The binder covers a patch of 5-hydroxyisourate hydrolase made of several strands and neighbouring loops, where nonpolar side chains lie among polar and charged ones. It is a nanobody of 118 residues.

Target sequence: MSRSHITTHVLDTGTGRPAVGVSARLDRQTPDGWQEVAEGTTDDDGRITSLGPEALEAGTYRIDFETGSYFAAANTETFFPSVSLIFELTDPAQHYHVPLLISPFAYSTYRGS

Starting nanobody: QVQLQESGGGLVQAGGSLRLSCAASGYTGDFPYMGWYRQAPGKEREFVAAILLGDTLDYADSVKGRFTISRDNAKNTVYLQMNSLKPEDTAVYYCAAVLMTSDNRMYWGQGTQVTVSS

The two are predicted to dock like this:
């Protein structure tokens, strides 16, 4: 498998289309704070399939999405300058897909199956 | 493969009501997102209303107070009750859904025409 252990998909529910060109940063929690693991940008299908290594240790992770820049490029006002999702990777044998649905004044997430 | 089928469109006088239905088949899991979009001739498709996991509801400003989205999980069906219809509501209405699968993409129905005469 050539995809990263953590993947994401960003959908723009305001337009009903993939959110293309959204920058994201993946961090892992350590005793000293957050340590950067990877950076990525959503492709033409709104996906990041190369966001860090193919195998990660169990731990607490954070993905920061630069959604404000995405909406600014579309000349669209948004309430959220960015979206930060913190989640637990508890079983390293499983894949973790963390999608994000965004609109200018709302967002939601869930764990993809 | 999931399929979404809209129904309930038609011709209605301004001030009237219509109820749209969207039945999903070929998938039996949860829907993190189900919603309605519309497209009038010569215009971009626009968001109308959605219902998310946890029954969080979202509406476009132009339809708040007039349209109500709901769902029947037993029938895998989402509804759009449209009251106080205006000529500006004339459009093809599309059902859309996101599945709880690894292919987290937006799936679309074929659309149903709503025409509001003055």
């Amino acid at each position: 498998m050539s995809r990263s252990h953590i993947t994401t998909h960003v959908l723009d529910t305001g337009t009903g289309r993939p959110a293309v060109g959204v920058s994201a940063r993946l961090d892992r929690q350590t005793p000293d704070g957050w340590q950067e693991v990877a950076e990525g940008t959503t492709d033409d299908d709104g996906r990041i399939t190369s966001l860090g290594p193919e195998a990660l240790e169990a731990g607490t992770y954070r993905i920061d999405f630069e959604t404000g820049s995405y909406f600014a490029a579309a000349n669209t006002e948004t309430f959220f300058p960015s979206v930060s999702l913190i989640f637990e990777l508890t079983d390293p044998a499983q894949h973790y897909h963390v999608p994000l649905l965004i609109s200018p004044f709302a967002y939601s997430t869930y764990r993809g199956s | 493969q999931v399929q979404l089928q809209e129904s309930g469109g038609g011709l209605v006088q301004a001030g009237g009501s219509l109820r749209l239905s969207c039945a999903a088949s070929g998938y039996t899991g949860d829907f993190p997102y189900m919603g309605w979009y519309r497209q009038a001739p010569g215009k971009e498709r626009e968001f109308v209303a959605a219902i998310l996991l946890g029954d969080t509801l979202d509406y476009a400003d132009s339809v708040k107070g007039r349209f109500t989205i709901s769902r029947d999980n037993a029938k895998n069906t989402v509804y759009l009750q449209m009251n106080s219809l205006k000529p500006e509501d004339t459009a093809v209405y599309y059902c859309a859904a996101v599945l709880m699968t690894s292919d987290n993409r937006m799936y679309w129905g074929q659309g149903t025409q709503v025409t509001v005469s003055s």

The structures and the changes in binding all come from computation on predicted interfaces, not from measurement. Numbering runs sequentially along each chain rather than by an antibody scheme, and "position" always refers to the binder. Each trial modifies the running best, initially the starting nanobody. Replacements come in pairs, so their separate effects can only be inferred.

What happens with Y to F at position 33 in CDR1 and N to L at position 104 in CDR3?

Prediction: Computed binding goes up, and this becomes the running best. Leucine gives up asparagine's hydrogen bonds to target H97 and Y110, but keeps the backbone bond to H9 and nestles among H9, V10, L11, P99, L100, L101 and Y110. This largely nonpolar pocket probably suits a hydrocarbon side chain. Binder F33 still rests on target T13.

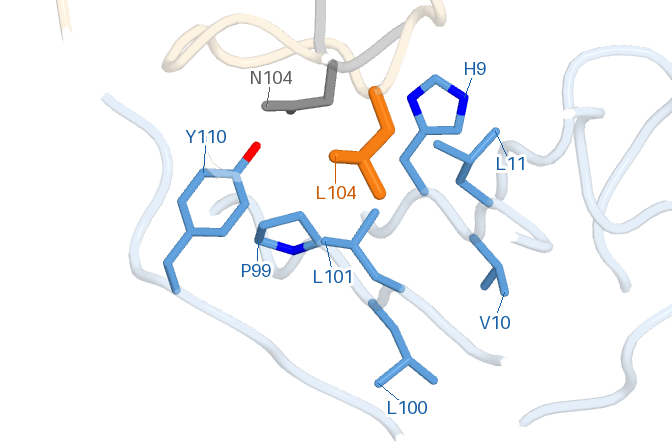
N to L at position 104, with the old side chain gray, the new one orange, and target residues including H9, L11, L101 and Y110 blue. Here and below, any dashes link polar atoms that lie close in one sampled model; only those that persist from model to model count as bonds in the text.

How do L to Q at position 52 and L to T at position 57, both in CDR2, fare?

Prediction: The pair scores level with the running best and is not kept. Glutamine turns a glancing contact into a hydrogen bond with target S108, while position 57 has no lasting contact either way. The loss of binder L53's packing on target Y110 may offset the new bond.

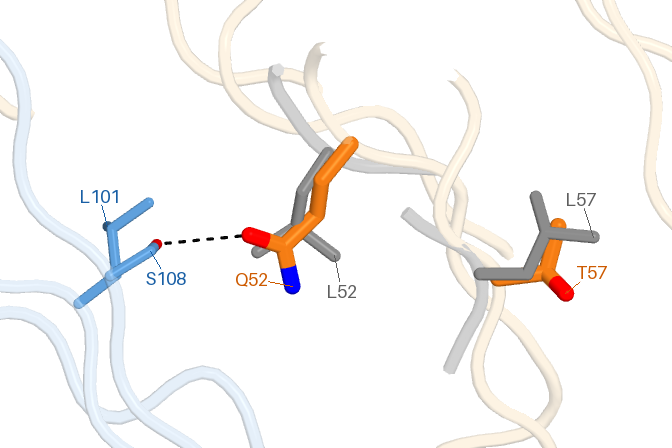
L to Q at position 52 and L to T at position 57, with target L101 and S108.

What about D to E at position 58 in CDR2 and L to P at position 99 in CDR3?

Prediction: Predicted affinity is higher, and both replacements carry forward. Aspartate only brushes target S103, whereas glutamate, one carbon longer, hydrogen bonds to it and lies against A106. That reach is a plausible cause. Proline, like leucine, hardly meets target Y110, though it might stiffen the loop.

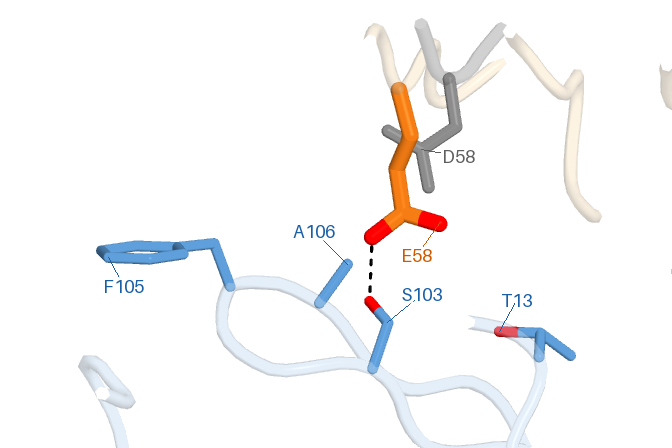
D to E at position 58, with target S103 and A106.

What follows from E to D at position 58 and L to A at position 104?

Prediction: The design scores below the running best. Aspartate loses the bond to target S103. Alanine keeps the backbone bond to target H9 but packs only against P99, leaving most of the pocket unfilled. Both shortenings probably cost something.

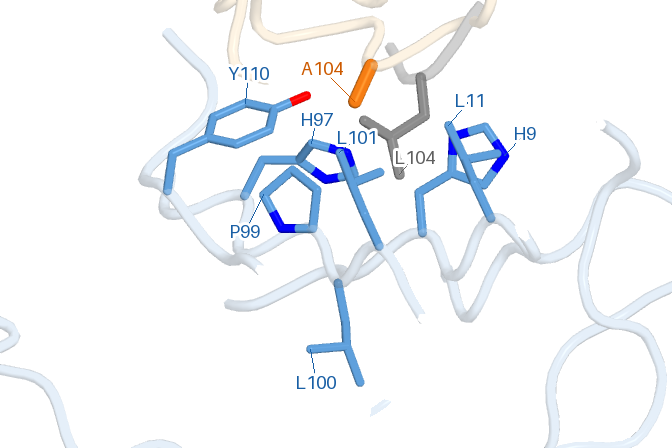
L to A at position 104, with target H9, L11, P99 and L101.

Where do F to R at position 33 and S to D at position 102 in CDR3 lead?

Prediction: Computed binding goes down. Arginine hydrogen bonds to target T13 but loses phenylalanine's contact in the running best with L101. Aspartate keeps the backbone bond to target H97 and adds bonds to S113. The new bonds may not repay the cost of drawing charged groups out of water.

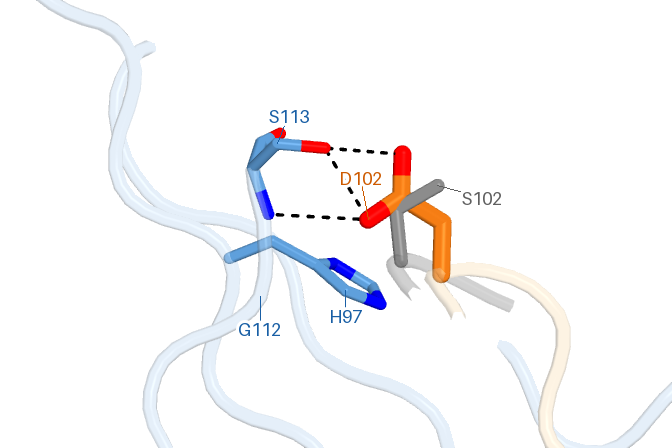
S to D at position 102, with target H97 and S113.

What comes of F to Y at position 33 and P to E at position 99?

Prediction: Predicted affinity is lower. Tyrosine bonds to the backbone of target T13 but no longer packs on L101. Glutamate remains at the fringe of target Y110, so any effect of removing proline may lie in loop shape.

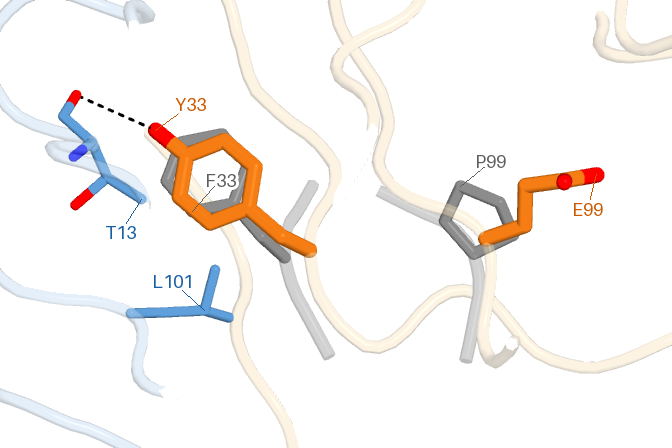
F to Y at position 33 and P to E at position 99, with target T13 and L101.

How about P to I at position 32 in CDR1 and T to N at position 101 in CDR3?

Prediction: This pair scores below the running best. Isoleucine adds target L101 to proline's contact with Y110, and asparagine retains the backbone bond to Y110. However, binder S102 loses its bond to target H97 and binder L104 loses target V10, suggesting that CDR3 shifts.

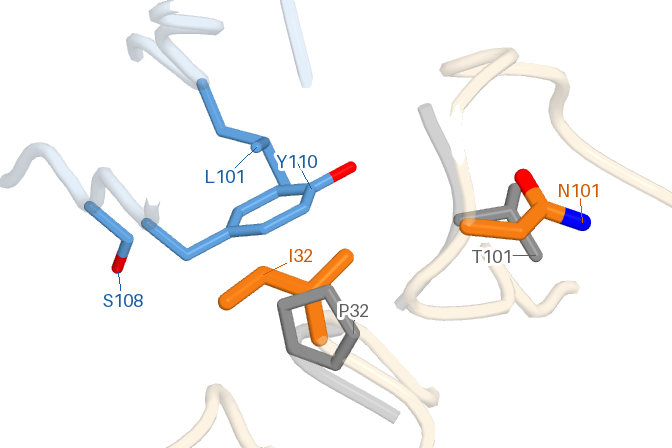
P to I at position 32 and T to N at position 101, with target L101 and Y110.

What do L to H at position 104 and M to H at position 106 in CDR3 do?

Prediction: Computed binding goes down sharply. Binder H104 bonds to target H97 but loses V10, L11, L100 and L101, so a polar ring seems a poor match for the pocket. Binder H106 keeps methionine's contact with target G16, bonds to its backbone and reaches L11. Elsewhere, bonds from positions 58, 101 and 102 disappear.

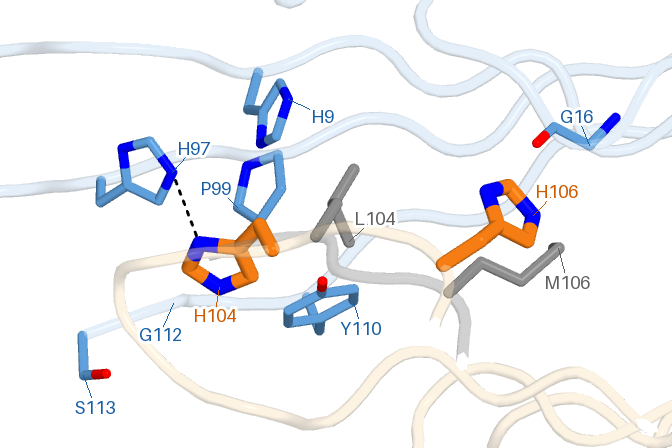
L to H at position 104 and M to H at position 106, with target H9, G16 and H97.

What is the effect of F to Q at position 33 and T to I at position 101?

Prediction: Predicted affinity is lower. Like arginine, glutamine bonds to target T13 and loses L101, perhaps a poor exchange for a nonpolar ring. Isoleucine preserves the backbone bond to target Y110.

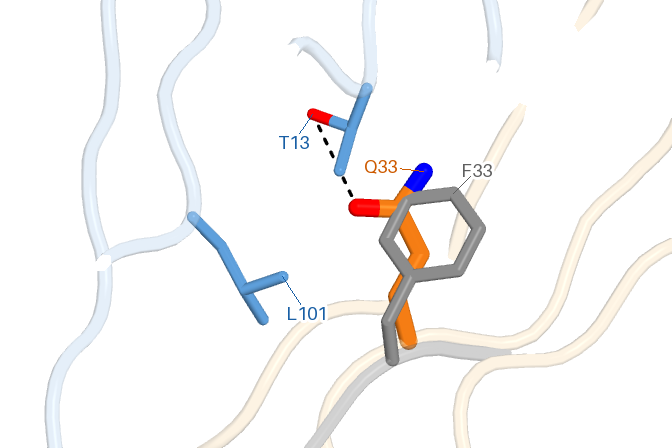
F to Q at position 33, with target T13 and L101.

What happens with P to F at position 32 and D to Y at position 103 in CDR3?

Prediction: The design scores far below the running best. Phenylalanine spreads from target Y110 onto L101, S108 and T109. Tyrosine lies against target H97, but lacks the negative charge for aspartate's salt bridge with R47, a likely contributor to the drop.

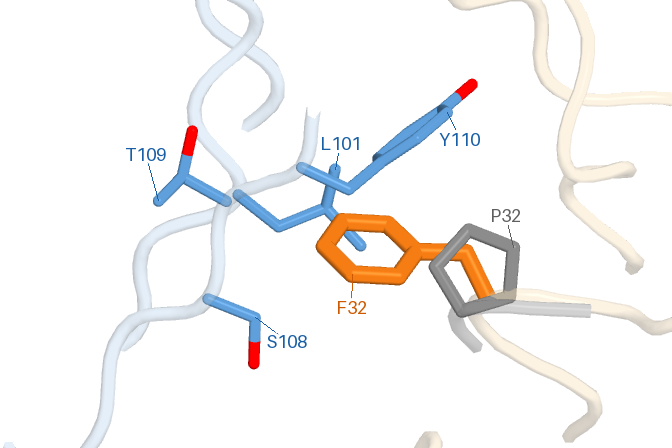
P to F at position 32, with target L101, S108, T109 and Y110.

How do F to L at position 33 and L to W at position 104 compare with the running best?

Prediction: Computed binding goes down. Leucine at position 33 keeps the contacts with target T13 and L101. Tryptophan bonds to target H9 and reaches P18, but leaves P99, L100, L101 and Y110, apparently too bulky to sit where leucine does.

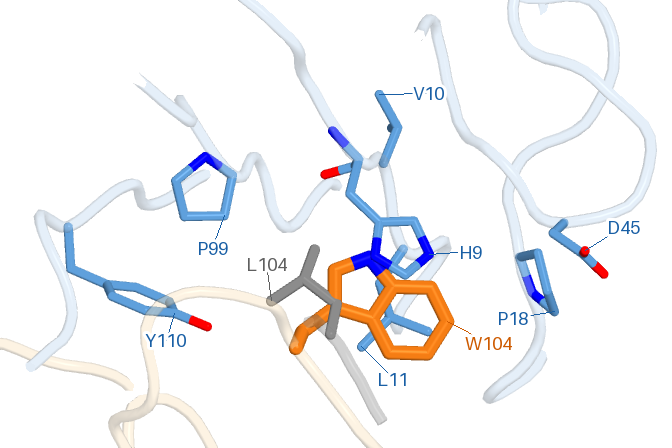
L to W at position 104, with target H9, V10, L11 and P18.

What about L to F at position 53 in CDR2 and L to I at position 104?

Prediction: Predicted affinity is lower. Position 53 touches target Y110 with either side chain. Isoleucine is the same size as leucine but branches nearer the backbone, and it misses target V10 and Y110. The pocket may therefore select for shape as well as nonpolar character.

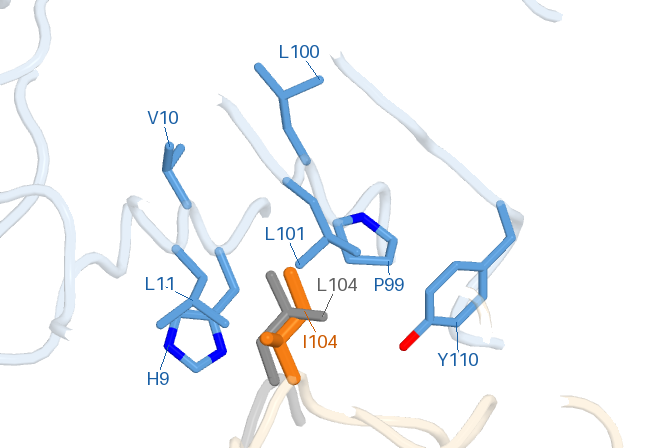
L to I at position 104, with target V10, L11, L101 and Y110.

Where do L to I at position 52 and T to A at position 101 leave the design?

Prediction: It scores below the running best. Position 52 stays peripheral, skimming target L101 and S108 instead of A106. Alanine loses the backbone bond to target Y110, perhaps because a larger side chain helps hold the loop in place.

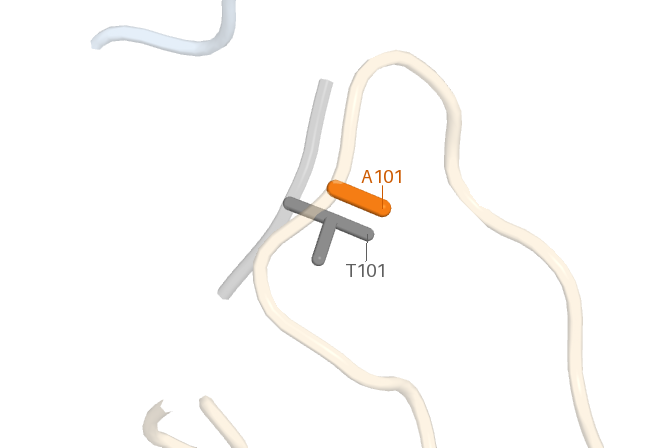
T to A at position 101, with no target residue near enough to draw.

What follows from S to F at position 102 and D to F at position 103?

Prediction: Predicted affinity is much lower. Binder F102 keeps the backbone bond to target H97 and packs against H95, H97 and S113. Binder F103 still touches target R47, but the salt bridge is gone, again suggesting that ring contact cannot replace the charge.

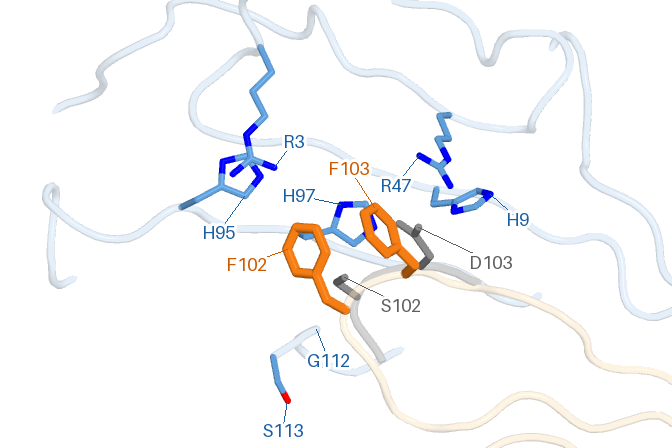
S to F at position 102 and D to F at position 103, with target R47, H95, H97 and S113.

What comes of P to V at position 32 and L to N at position 52?

Prediction: Computed binding goes up, giving a new running best. Valine keeps target Y110 and adds L101, while asparagine only grazes S108. Isoleucine makes the same contacts at position 32 in a pair that scores lower, so contacts alone do not explain the gain. Valine's smaller size may help, since CDR3 keeps its bond to target H97 here.

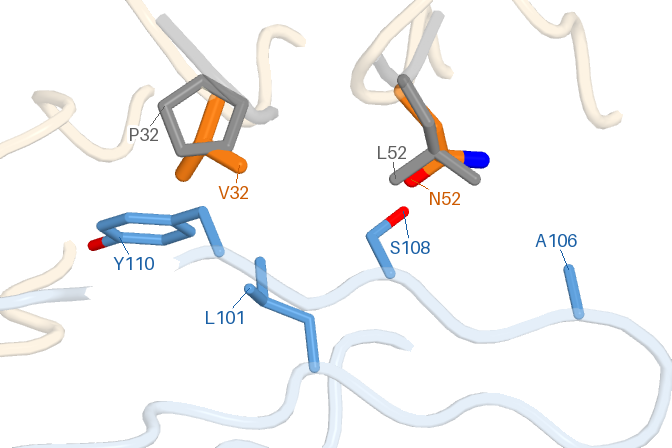
P to V at position 32 and L to N at position 52, with target L101, S108 and Y110.

How do L to H at position 104 and M to Q at position 106 fare?

Prediction: They score far below the running best. Histidine gains a bond to target H9 but loses V10 and L100, and glutamine has only a faint hold on G16. The salt bridge to target R47 and the backbone bond to H97 also vanish, suggesting a wider disturbance of CDR3.

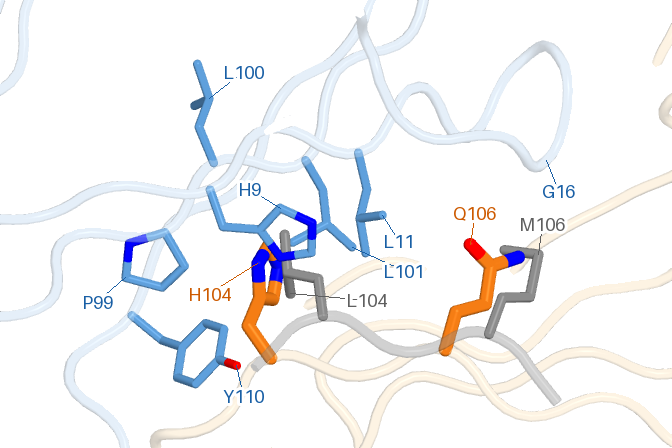
L to H at position 104 and M to Q at position 106, with target H9, L11, G16 and L100.

What do V to M at position 32 and V to Y at position 98 in CDR3 do?

Prediction: Computed binding goes down. Methionine trades target L101 for S108 and T109. Where valine just brushes target L11, tyrosine bonds to H9 and presses on L11, L101 and Y110. It may crowd binder L104, which loses target V10, and the R47 salt bridge breaks too.

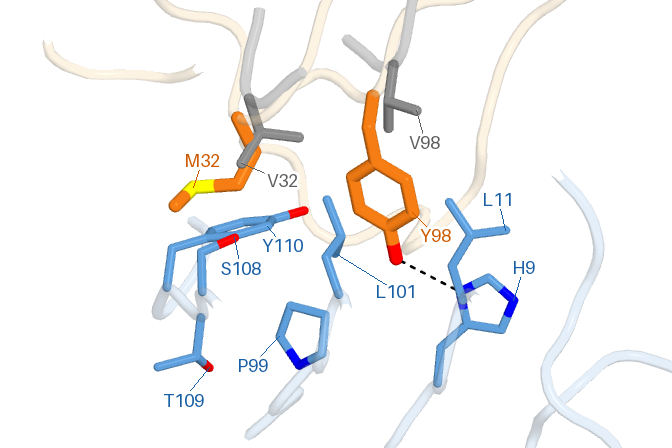
V to M at position 32 and V to Y at position 98, with target H9, L11, L101 and Y110.

What is the effect of E to T at position 58 and S to N at position 102?

Prediction: Predicted affinity is lower. Threonine, seemingly too short, loses the bond to target S103 and finds no lasting partner. Asparagine keeps the backbone bond to target H97 and adds one to S113, but the pair still falls short.

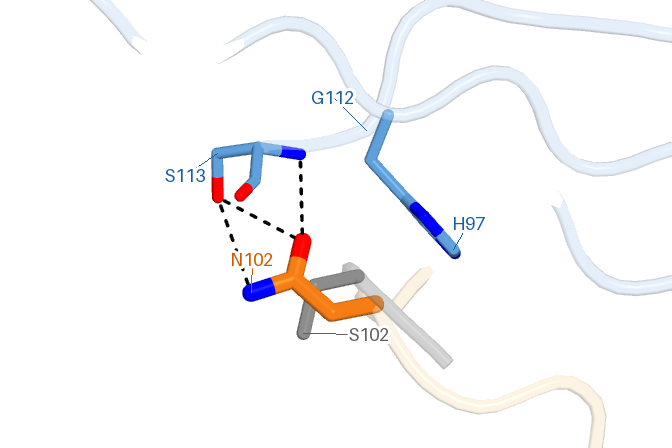
S to N at position 102, with target H97 and S113.

What happens with V to L at position 32 and M to L at position 106?

Prediction: Computed binding goes down steeply. Position 32 still touches target L101 and Y110, and position 106 still touches G16. Binder S102 loses its bond to target H97 and binder L104 loses target L100, but these contacts hardly explain so large a drop.

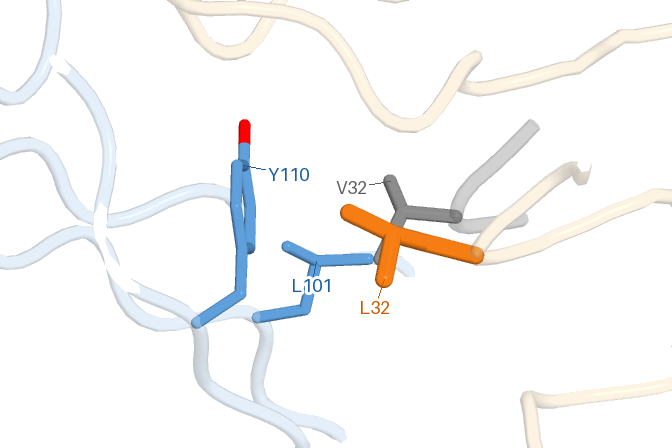
V to L at position 32, with target L101 and Y110.

The overall best design carries V32, F33, N52, E58, P99 and L104 as its replacements. Its predicted affinity is much higher than the starting nanobody's, and its interface is modelled with confidence.

Final nanobody: QVQLQESGGGLVQAGGSLRLSCAASGYTGDFVFMGWYRQAPGKEREFVAAINLGDTLEYADSVKGRFTISRDNAKNTVYLQMNSLKPEDTAVYYCAAVPMTSDLRMYWGQGTQVTVSS

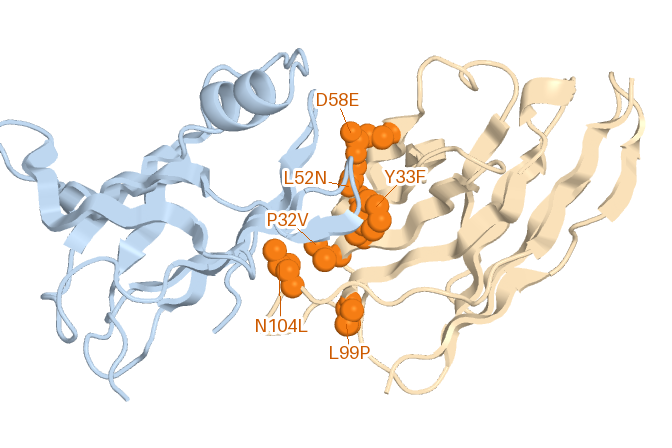
The whole final complex, with the target pale blue, the binder pale orange and the side chains that differ from the start as orange spheres.

For this target, the predictions favor an interface centred on CDR3. They prefer leucine at position 104, filling the pocket around target L11, P99, L101 and Y110, and aspartate at position 103, pairing with target R47. Binder T101 and S102 supply backbone bonds to target Y110 and H97, and binder M106 covers target G16. Every pair that replaces that methionine scores far lower, although its own share is never isolated.

Around this core, the predictions favor compact valine at position 32 against target L101 and Y110, phenylalanine at position 33 on target T13, and glutamate at position 58, long enough to reach target S103. Framework Y37 retains its bond to the backbone of target T13, though it is never varied. The predictions argue against smaller, bulkier, polar or differently branched side chains at position 104, aromatic rings at position 103, and added bulk or hydrogen bonds that come at the expense of the existing CDR3 contacts.